Engineer: The target is DNA polymerase III subunit epsilon from Alphaproteobacteria: MREVVLDTETTGLDPYSGHKLVSIGCVELENHMPTGKTYYQLINPERDVPEDAAKIHGLTNEILDKEPPFRDIADEFLAFIGDAPLVIHNAEFDMKFLNAELTWIKRPTIPMDRAIDTLLIAKRKFPGSRVNLDELCRRFGIDNTKRTKHGALLDSELLSEVYLELLGGREPGFVLGEKKSESALEIKARSHQDGKKPRREPRPPVFLAGEAENHEAFLKDLKNPMWLS

The starting design is an 88-residue minibinder: SSNLFYVYDEEKKEFVLVSMEEAVDKIKEVLSGKKKSVEILATEDAFENLLDELEKRLNEELAEKFSKLKYTKEKYGAALVYNIKLEN

The two are predicted to dock like this:
Amino acid sequence: MREVVLDTETTGLDPYSGHKLVSIGCVELENHMPTGKTYYQLINPERDVPEDAAKIHGLTNEILDKEPPFRDIADEFLAFIGDAPLVIHNAEFDMKFLNAELTWIKRPTIPMDRAIDTLLIAKRKFPGSRVNLDELCRRFGIDNTKRTKHGALLDSELLSEVYLELLGGREPGFVLGEKKSESALEIKARSHQDGKKPRREPRPPVFLAGEAENHEAFLKDLKNPMWLS
Amino acid sequence: SSNLFYVYDEEKKEFVLVSMEEAVDKIKEVLSGKKKSVEILATEDAFENLLDELEKRLNEELAEKFSKLKYTKEKYGAALVYNIKLEN
């Protein structure tokens, strides 16, 4: 089964407030394992890149003005992903940007049900814990020391390793689920410094199971501050 | 995804893109009692990165207050608005 791990970098948080893709990184998986094939493309957003965004991902207008706009690379990108499921950490974000860009160049959008959201998988596996990419790398013993800037290809490569661990690991049969359970509990038990209260910050509200997966694709509006209830 | 942070600016009545360091400093103002609350717009995983960075930068006094931070979150497209304040 072919899958594509995907991450993007952007100029901001909302494509419908004038923000654009600046890079796409992809890692091809076959049966959950990297094939060695990758896709990496810098994208001219055809707008000014805010300085604070550039500080995060290292992509300035000086770099990006030399790169093709999305309309010029969309066919190559779409050919790379094919019909494969897209493995994405917080998929709603990246899919919103991808689909906005596709809409603006009059290409069909990618259905949300092609997305496998590793953030949601990790929340189910480690309830009450932080599940950002760096924390998951720490839990699974994945080396993220090269991560000095947020690069779409590097993050996709890290996510491919995290995804395998979320699914139960590489080796069939003799240590698979045992290690992941112990690592998660061990991390949780010792994640805070002695000088701090062991109390965790309040957790995000728990959505109804079907609601989180299906409604997030179609709805933008559960405004209730769930944790105050 | 993007590790971007916006802080609500009361004078401009809008969210303003800031550095991670600035976003940390705004939360520290709440921890120290200089401000009652702050609103931050970020993705969920970016906000978790921000909390990790805040914890690294707290002195001993502010670290004791960290357990008293609370926040609510509200959807804003594919991102979230976090309202951050101290528990009374």

How does it sit?

Analyst: All structures and binding effects here are computed predictions, not measurements. The binder's opening loop, S1 to L4, reaches target D7, T10, H150 and a patch around L13 and I56. Binder Y6 and A79 also rest on L13, while S2, T43 and A78 meet target F93. The binder's second helix lays acidic side chains along target K123, R130 and N132.

Engineer: Hypothetically, would E48→W with N49→H make binding worse or better?

Analyst: Far worse, by prediction, so the parent sequence stays. In the second helix, E48 hydrogen-bonds to the backbone of target V131 and N132, and N49 also bonds to N132. The variant cannot be placed reliably, perhaps because bulky rings fit this polar site poorly.

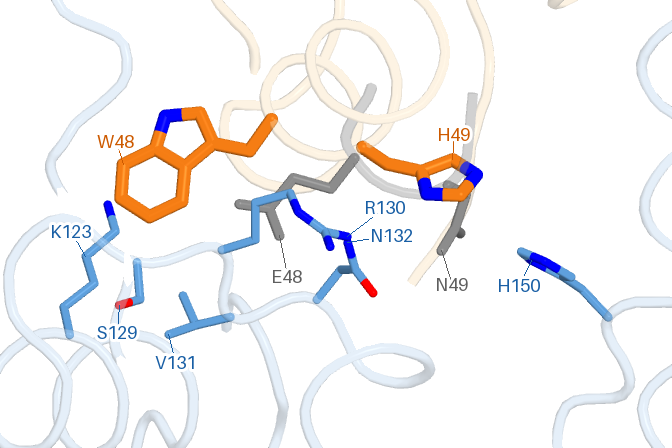
E48→W and N49→H near target R130, V131 and N132, with old side chains gray, new ones orange and target residues blue. Dashes in these pictures mark polar contacts in a single prediction; the text follows the consensus of the predictions, so the two can differ.

Engineer: Would E22→R with L80→Y disrupt binding?

Analyst: No, it enhances predicted binding, and both swaps enter the parent sequence. E22, in the first helix, lies near target D52, so replacing it may relieve repulsion. R22 makes no lasting contact, nor does either residue at position 80 in the fifth strand. The binder shifts, losing contacts including S2's bond to target T10, and neither swap can be credited alone.

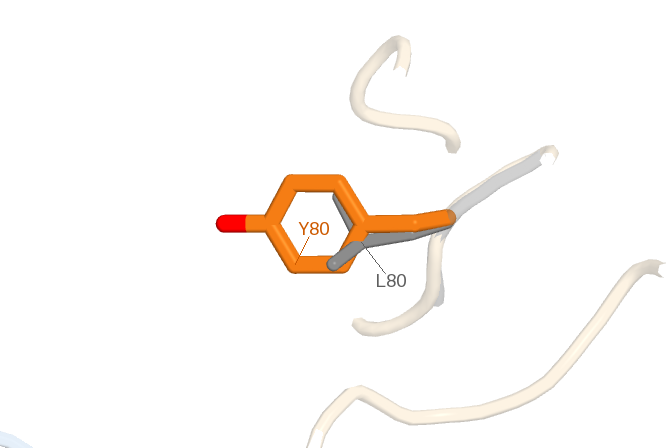
L80→Y, with the old binder laid onto the new pose and no target residue close enough to draw.

Engineer: Does T43→A with E48→D make the binder stickier?

Analyst: Yes, stickier in the prediction, and both carry forward. Loop residue 43 still rests on target F93. D48 keeps glutamate's backbone bonds to target V131 and N132 and adds a hydrogen bond to N132, so the shorter acid may fit better, though A43 could contribute. As the binder moves, D45 also settles against target N90.

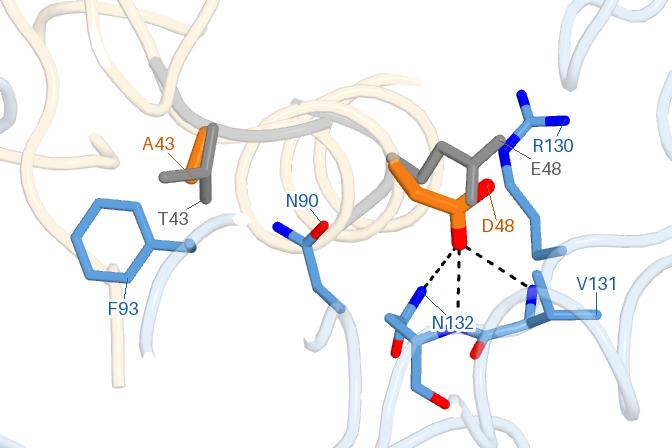
T43→A and E48→D with target F93, V131 and N132, the old binder laid onto the new pose.

Engineer: Is L4→R with E44→R predicted to strengthen or weaken binding?

Analyst: To weaken it greatly, so neither is kept. Loop residue L4 nestles against target G12, L13, A53 and I56, while helical E44 forms a salt bridge with target K123. No dependable pose emerges. Plausibly, one arginine brings charge into a greasy patch and the other repels the lysine.

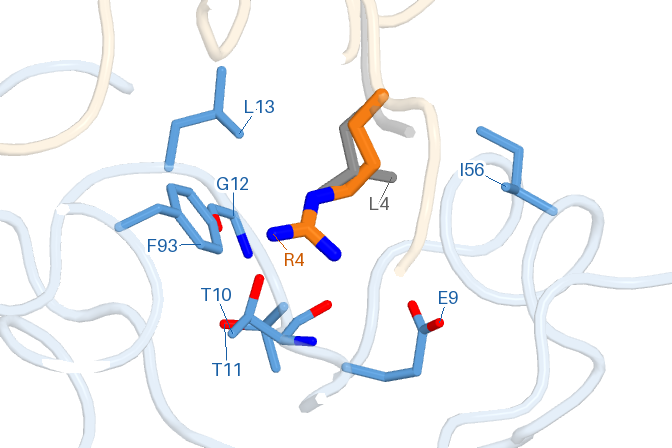
L4→R laid onto the earlier pose, with target G12, L13 and I56.

Engineer: Would D45→H with F66→D make binding worse or better?

Analyst: Far worse, as modelled, and both are dropped. In the second helix, H45 keeps aspartate's bond to target N90 but leans on F93 instead of L119. In the third, F66 only grazes target R130, whereas D66 meets target K223. The binder shifts and loses backbone bonds from G77 to target K96 and A78 to target L13, which may explain the decline.

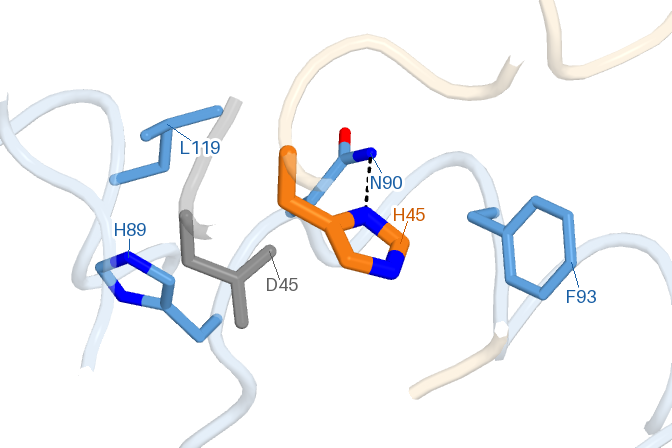
D45→H with target H89, N90, F93 and L119.

Engineer: Would T72→W with G77→Q disrupt binding?

Analyst: Yes, predicted binding is badly disrupted, and the parent sequence stands. T72, in the fourth strand, just brushes target G210, while loop residue G77 bonds through its backbone to target K96. The variant has no trustworthy placement. The loop may need glycine's flexibility, or tryptophan may be too large.

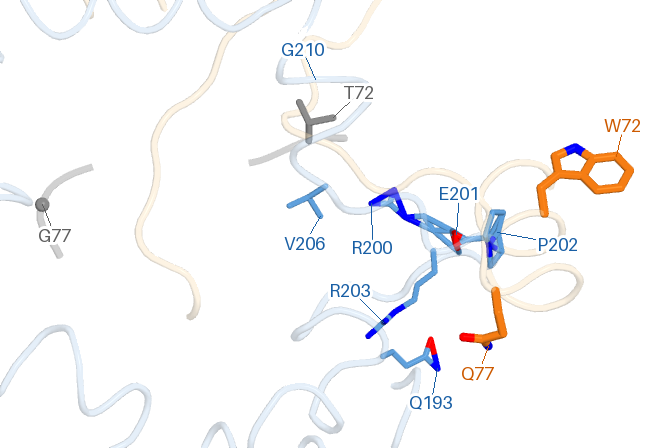
T72→W and G77→Q laid onto the earlier pose, with target R200, V206 and G210.

Engineer: Does E44→D with G77→D make it stickier?

Analyst: No, it is predicted to be far less sticky, and neither stays. Its position on the target is uncertain. At helix position 44, aspartate keeps the charge but may fall short of target K123 and L119. Replacing G77 could also distort the loop that bonds to target K96.

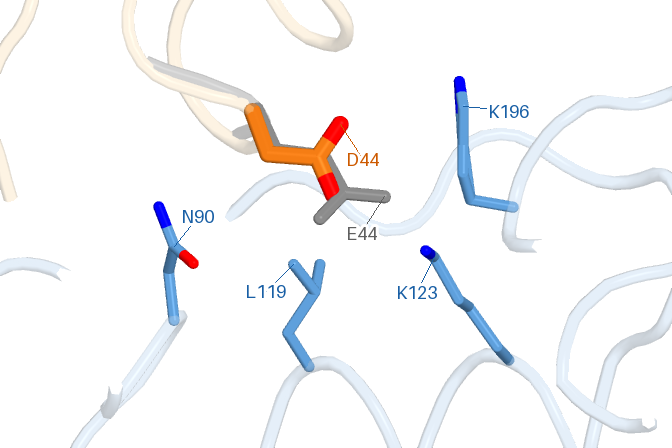
E44→D laid onto the earlier pose, with target N90, L119 and K123.

Engineer: Is S2→D with A78→S predicted to strengthen or weaken binding?

Analyst: To weaken it sharply, so both are discarded. Both original loop residues touch target F93, and A78 also contacts target K96 and bonds to L13's backbone. There is no reliable new pose, but added charge and polarity may suit F93's aromatic ring poorly.

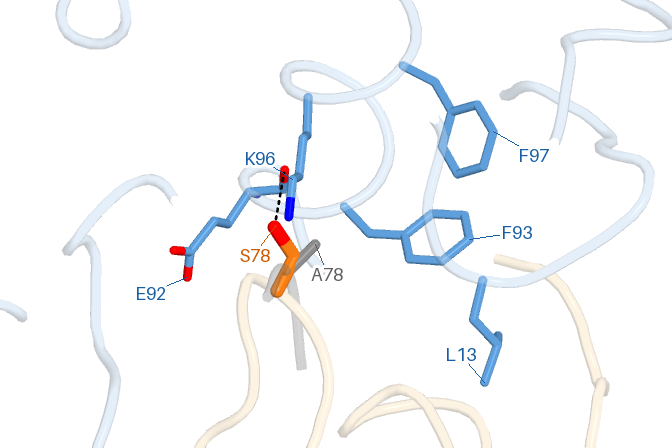
A78→S with target L13, F93, K96 and F97.

Engineer: Hypothetically, would A42→I make binding worse or better?

Analyst: Far worse in the prediction, so alanine stays. Either residue at this third-strand position only skims target L13, so direct contact explains little. The binder moves, however, and A43 leaves target F93, D48 loses a bond to target N132, and G77 loses its bond to target K96. The branched side chain may disturb how its neighbours sit.

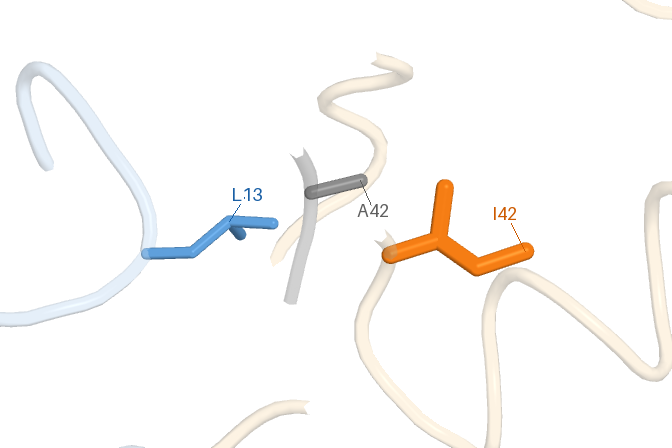
A42→I beside target L13.

Engineer: Would Y71→W disrupt binding?

Analyst: No, predicted binding looks about the same, and the parent sequence keeps tyrosine. Neither ring at this fourth-strand position holds a contact with the target. A shift separates binder L17 from target A53, apparently at little cost.

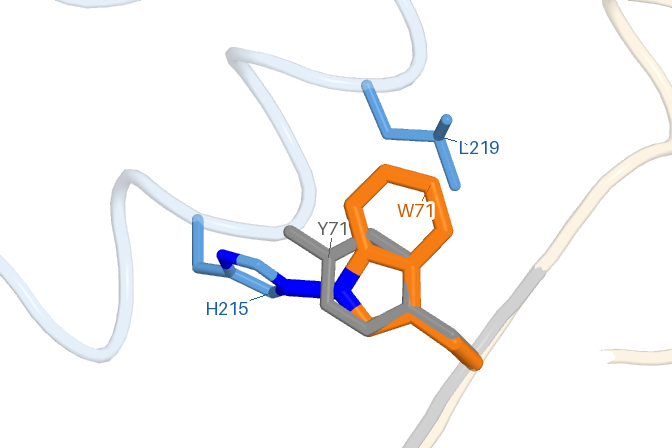
Y71→W with target H215 and L219, the old binder laid onto the new pose.

Engineer: Does Y6→S with E55→L make it stickier?

Analyst: No, far less sticky as computed, and neither is retained. Y6, in the first strand, covers target L13, and E55, in the second helix, pairs with target R130. The variant finds no convincing pose. Serine lacks the ring's surface and leucine lacks the charge, and this step cannot separate those losses.

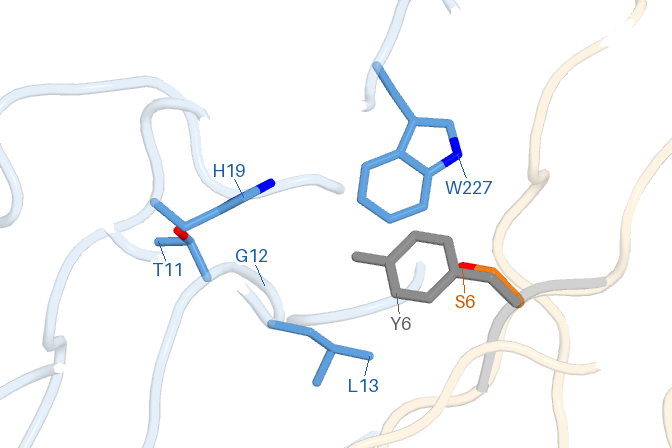
Y6→S laid onto the earlier pose, with target G12, L13 and H19.

Engineer: Is K75→E predicted to strengthen or weaken binding?

Analyst: Predicted to strengthen it, and it joins the parent sequence. This fourth-strand swap trades a salt bridge with target E92 for a like charge nearby, which does not explain the gain. But the binder shifts and its Y80 now hydrogen-bonds to E92, which may outweigh the repulsion.

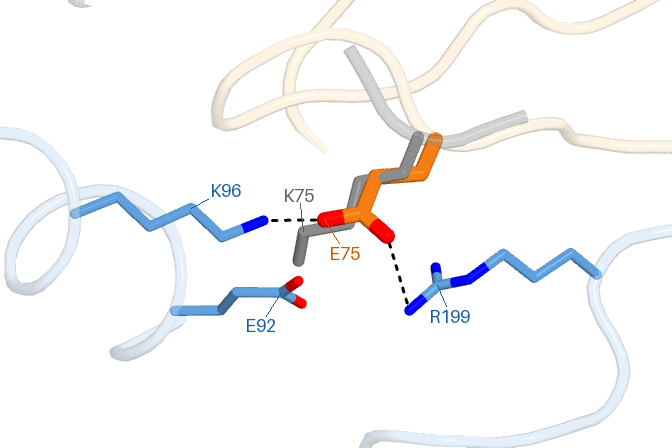
K75→E with target E92, K96 and R199.

Engineer: Would D45→P with D52→N make binding worse or better?

Analyst: Far worse, by prediction, so both second-helix swaps are dropped. P45 touches target H89, N90, L119 and N132 but lacks aspartate's hydrogen bond to N90. Binder N52 hydrogen-bonds to target R130, giving up the salt bridge there and the bond to target N132. Wider packing seems not to replace those polar links.

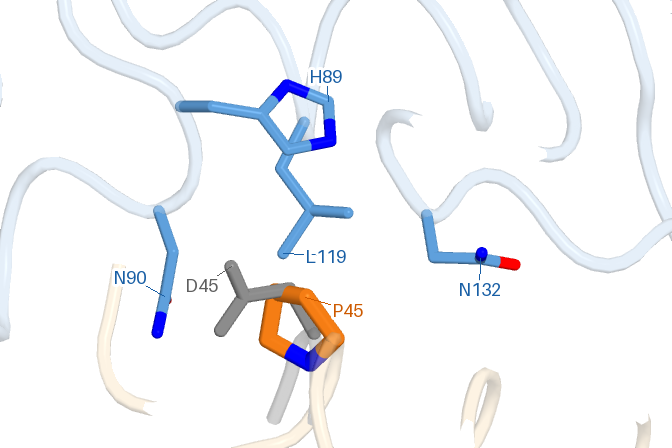
D45→P with target H89, N90, L119 and N132.

Engineer: Would S1→I with D45→T disrupt binding?

Analyst: Yes, severely in the prediction, and the parent sequence is unchanged. At the binder's tip, I1 keeps a backbone bond to target D7 but leaves F93 and D94 for T8, E9 and L133. T45 rests against target N90 and L119 without the N90 bond. Binder S2 and Y80 also lose their bonds to target T10 and E92. Either swap could be responsible.

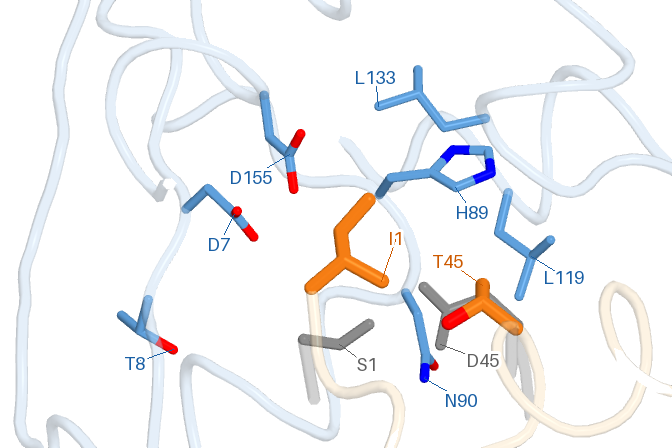
S1→I and D45→T with target D7, T8, N90, L119 and L133.

Engineer: Does N3→H with E55→Y make it stickier?

Analyst: No, about equally sticky as modelled, so neither is adopted. In the opening loop, H3 preserves asparagine's hydrogen bond and packing with target H150. Helical Y55 makes no stable contact, and the salt bridges from binder positions 55 and 52 to target R130 both disappear. They may be dispensable, unless H3 compensates.

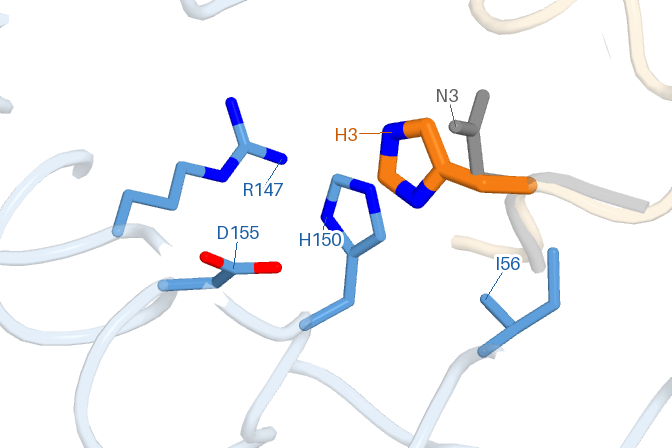
N3→H with target I56, H150 and D155, the old binder laid onto the new pose.

Engineer: Which design comes out best overall?

Analyst: The one carrying E22→R, T43→A, E48→D, K75→E and L80→Y. Its predicted binding is far better than the starting design's, and its interface is modelled with confidence. Its sequence is: SSNLFYVYDEEKKEFVLVSMERAVDKIKEVLSGKKKSVEILAAEDAFDNLLDELEKRLNEELAEKFSKLKYTKEEYGAAYVYNIKLEN

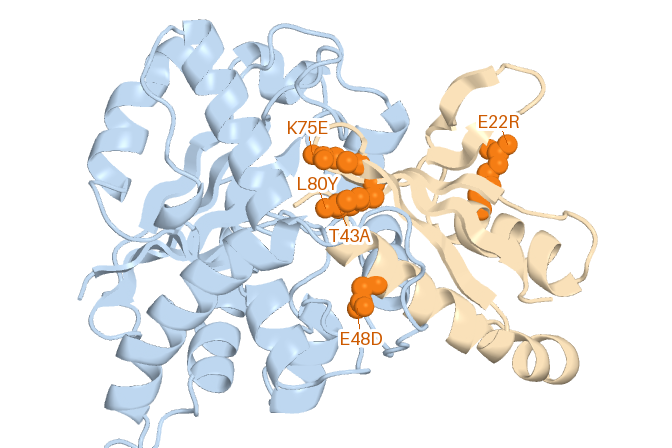
The final complex, with the target pale blue, the binder pale orange and side chains that differ from the start as orange spheres.

Engineer: What does this target want from a binder?

Analyst: The predictions favor hydrophobic cover for target L13, from binder L4, Y6, L41 and A79, and small residues around target F93, namely S1, S2, A43 and A78. They favor glycine at binder position 77, where the loop backbone bonds to target K96.

Along the second helix, they favor acids of suitable reach: E44 for target K123, D45 for target N90, and D48 for target V131 and N132. Binder Y80 supplies a hydrogen bond to target E92 once E75 is present, so charge pairing alone is an unreliable guide. Binder positions 3, 55 and 71 appear to allow some variation.

The predictions argue against extra bulk at binder position 42, rings at 48 and 49, arginine at 4 and 44, and replacing D45 or G77. Only the first of those warnings rests on a single swap; the others are inferred from pairs.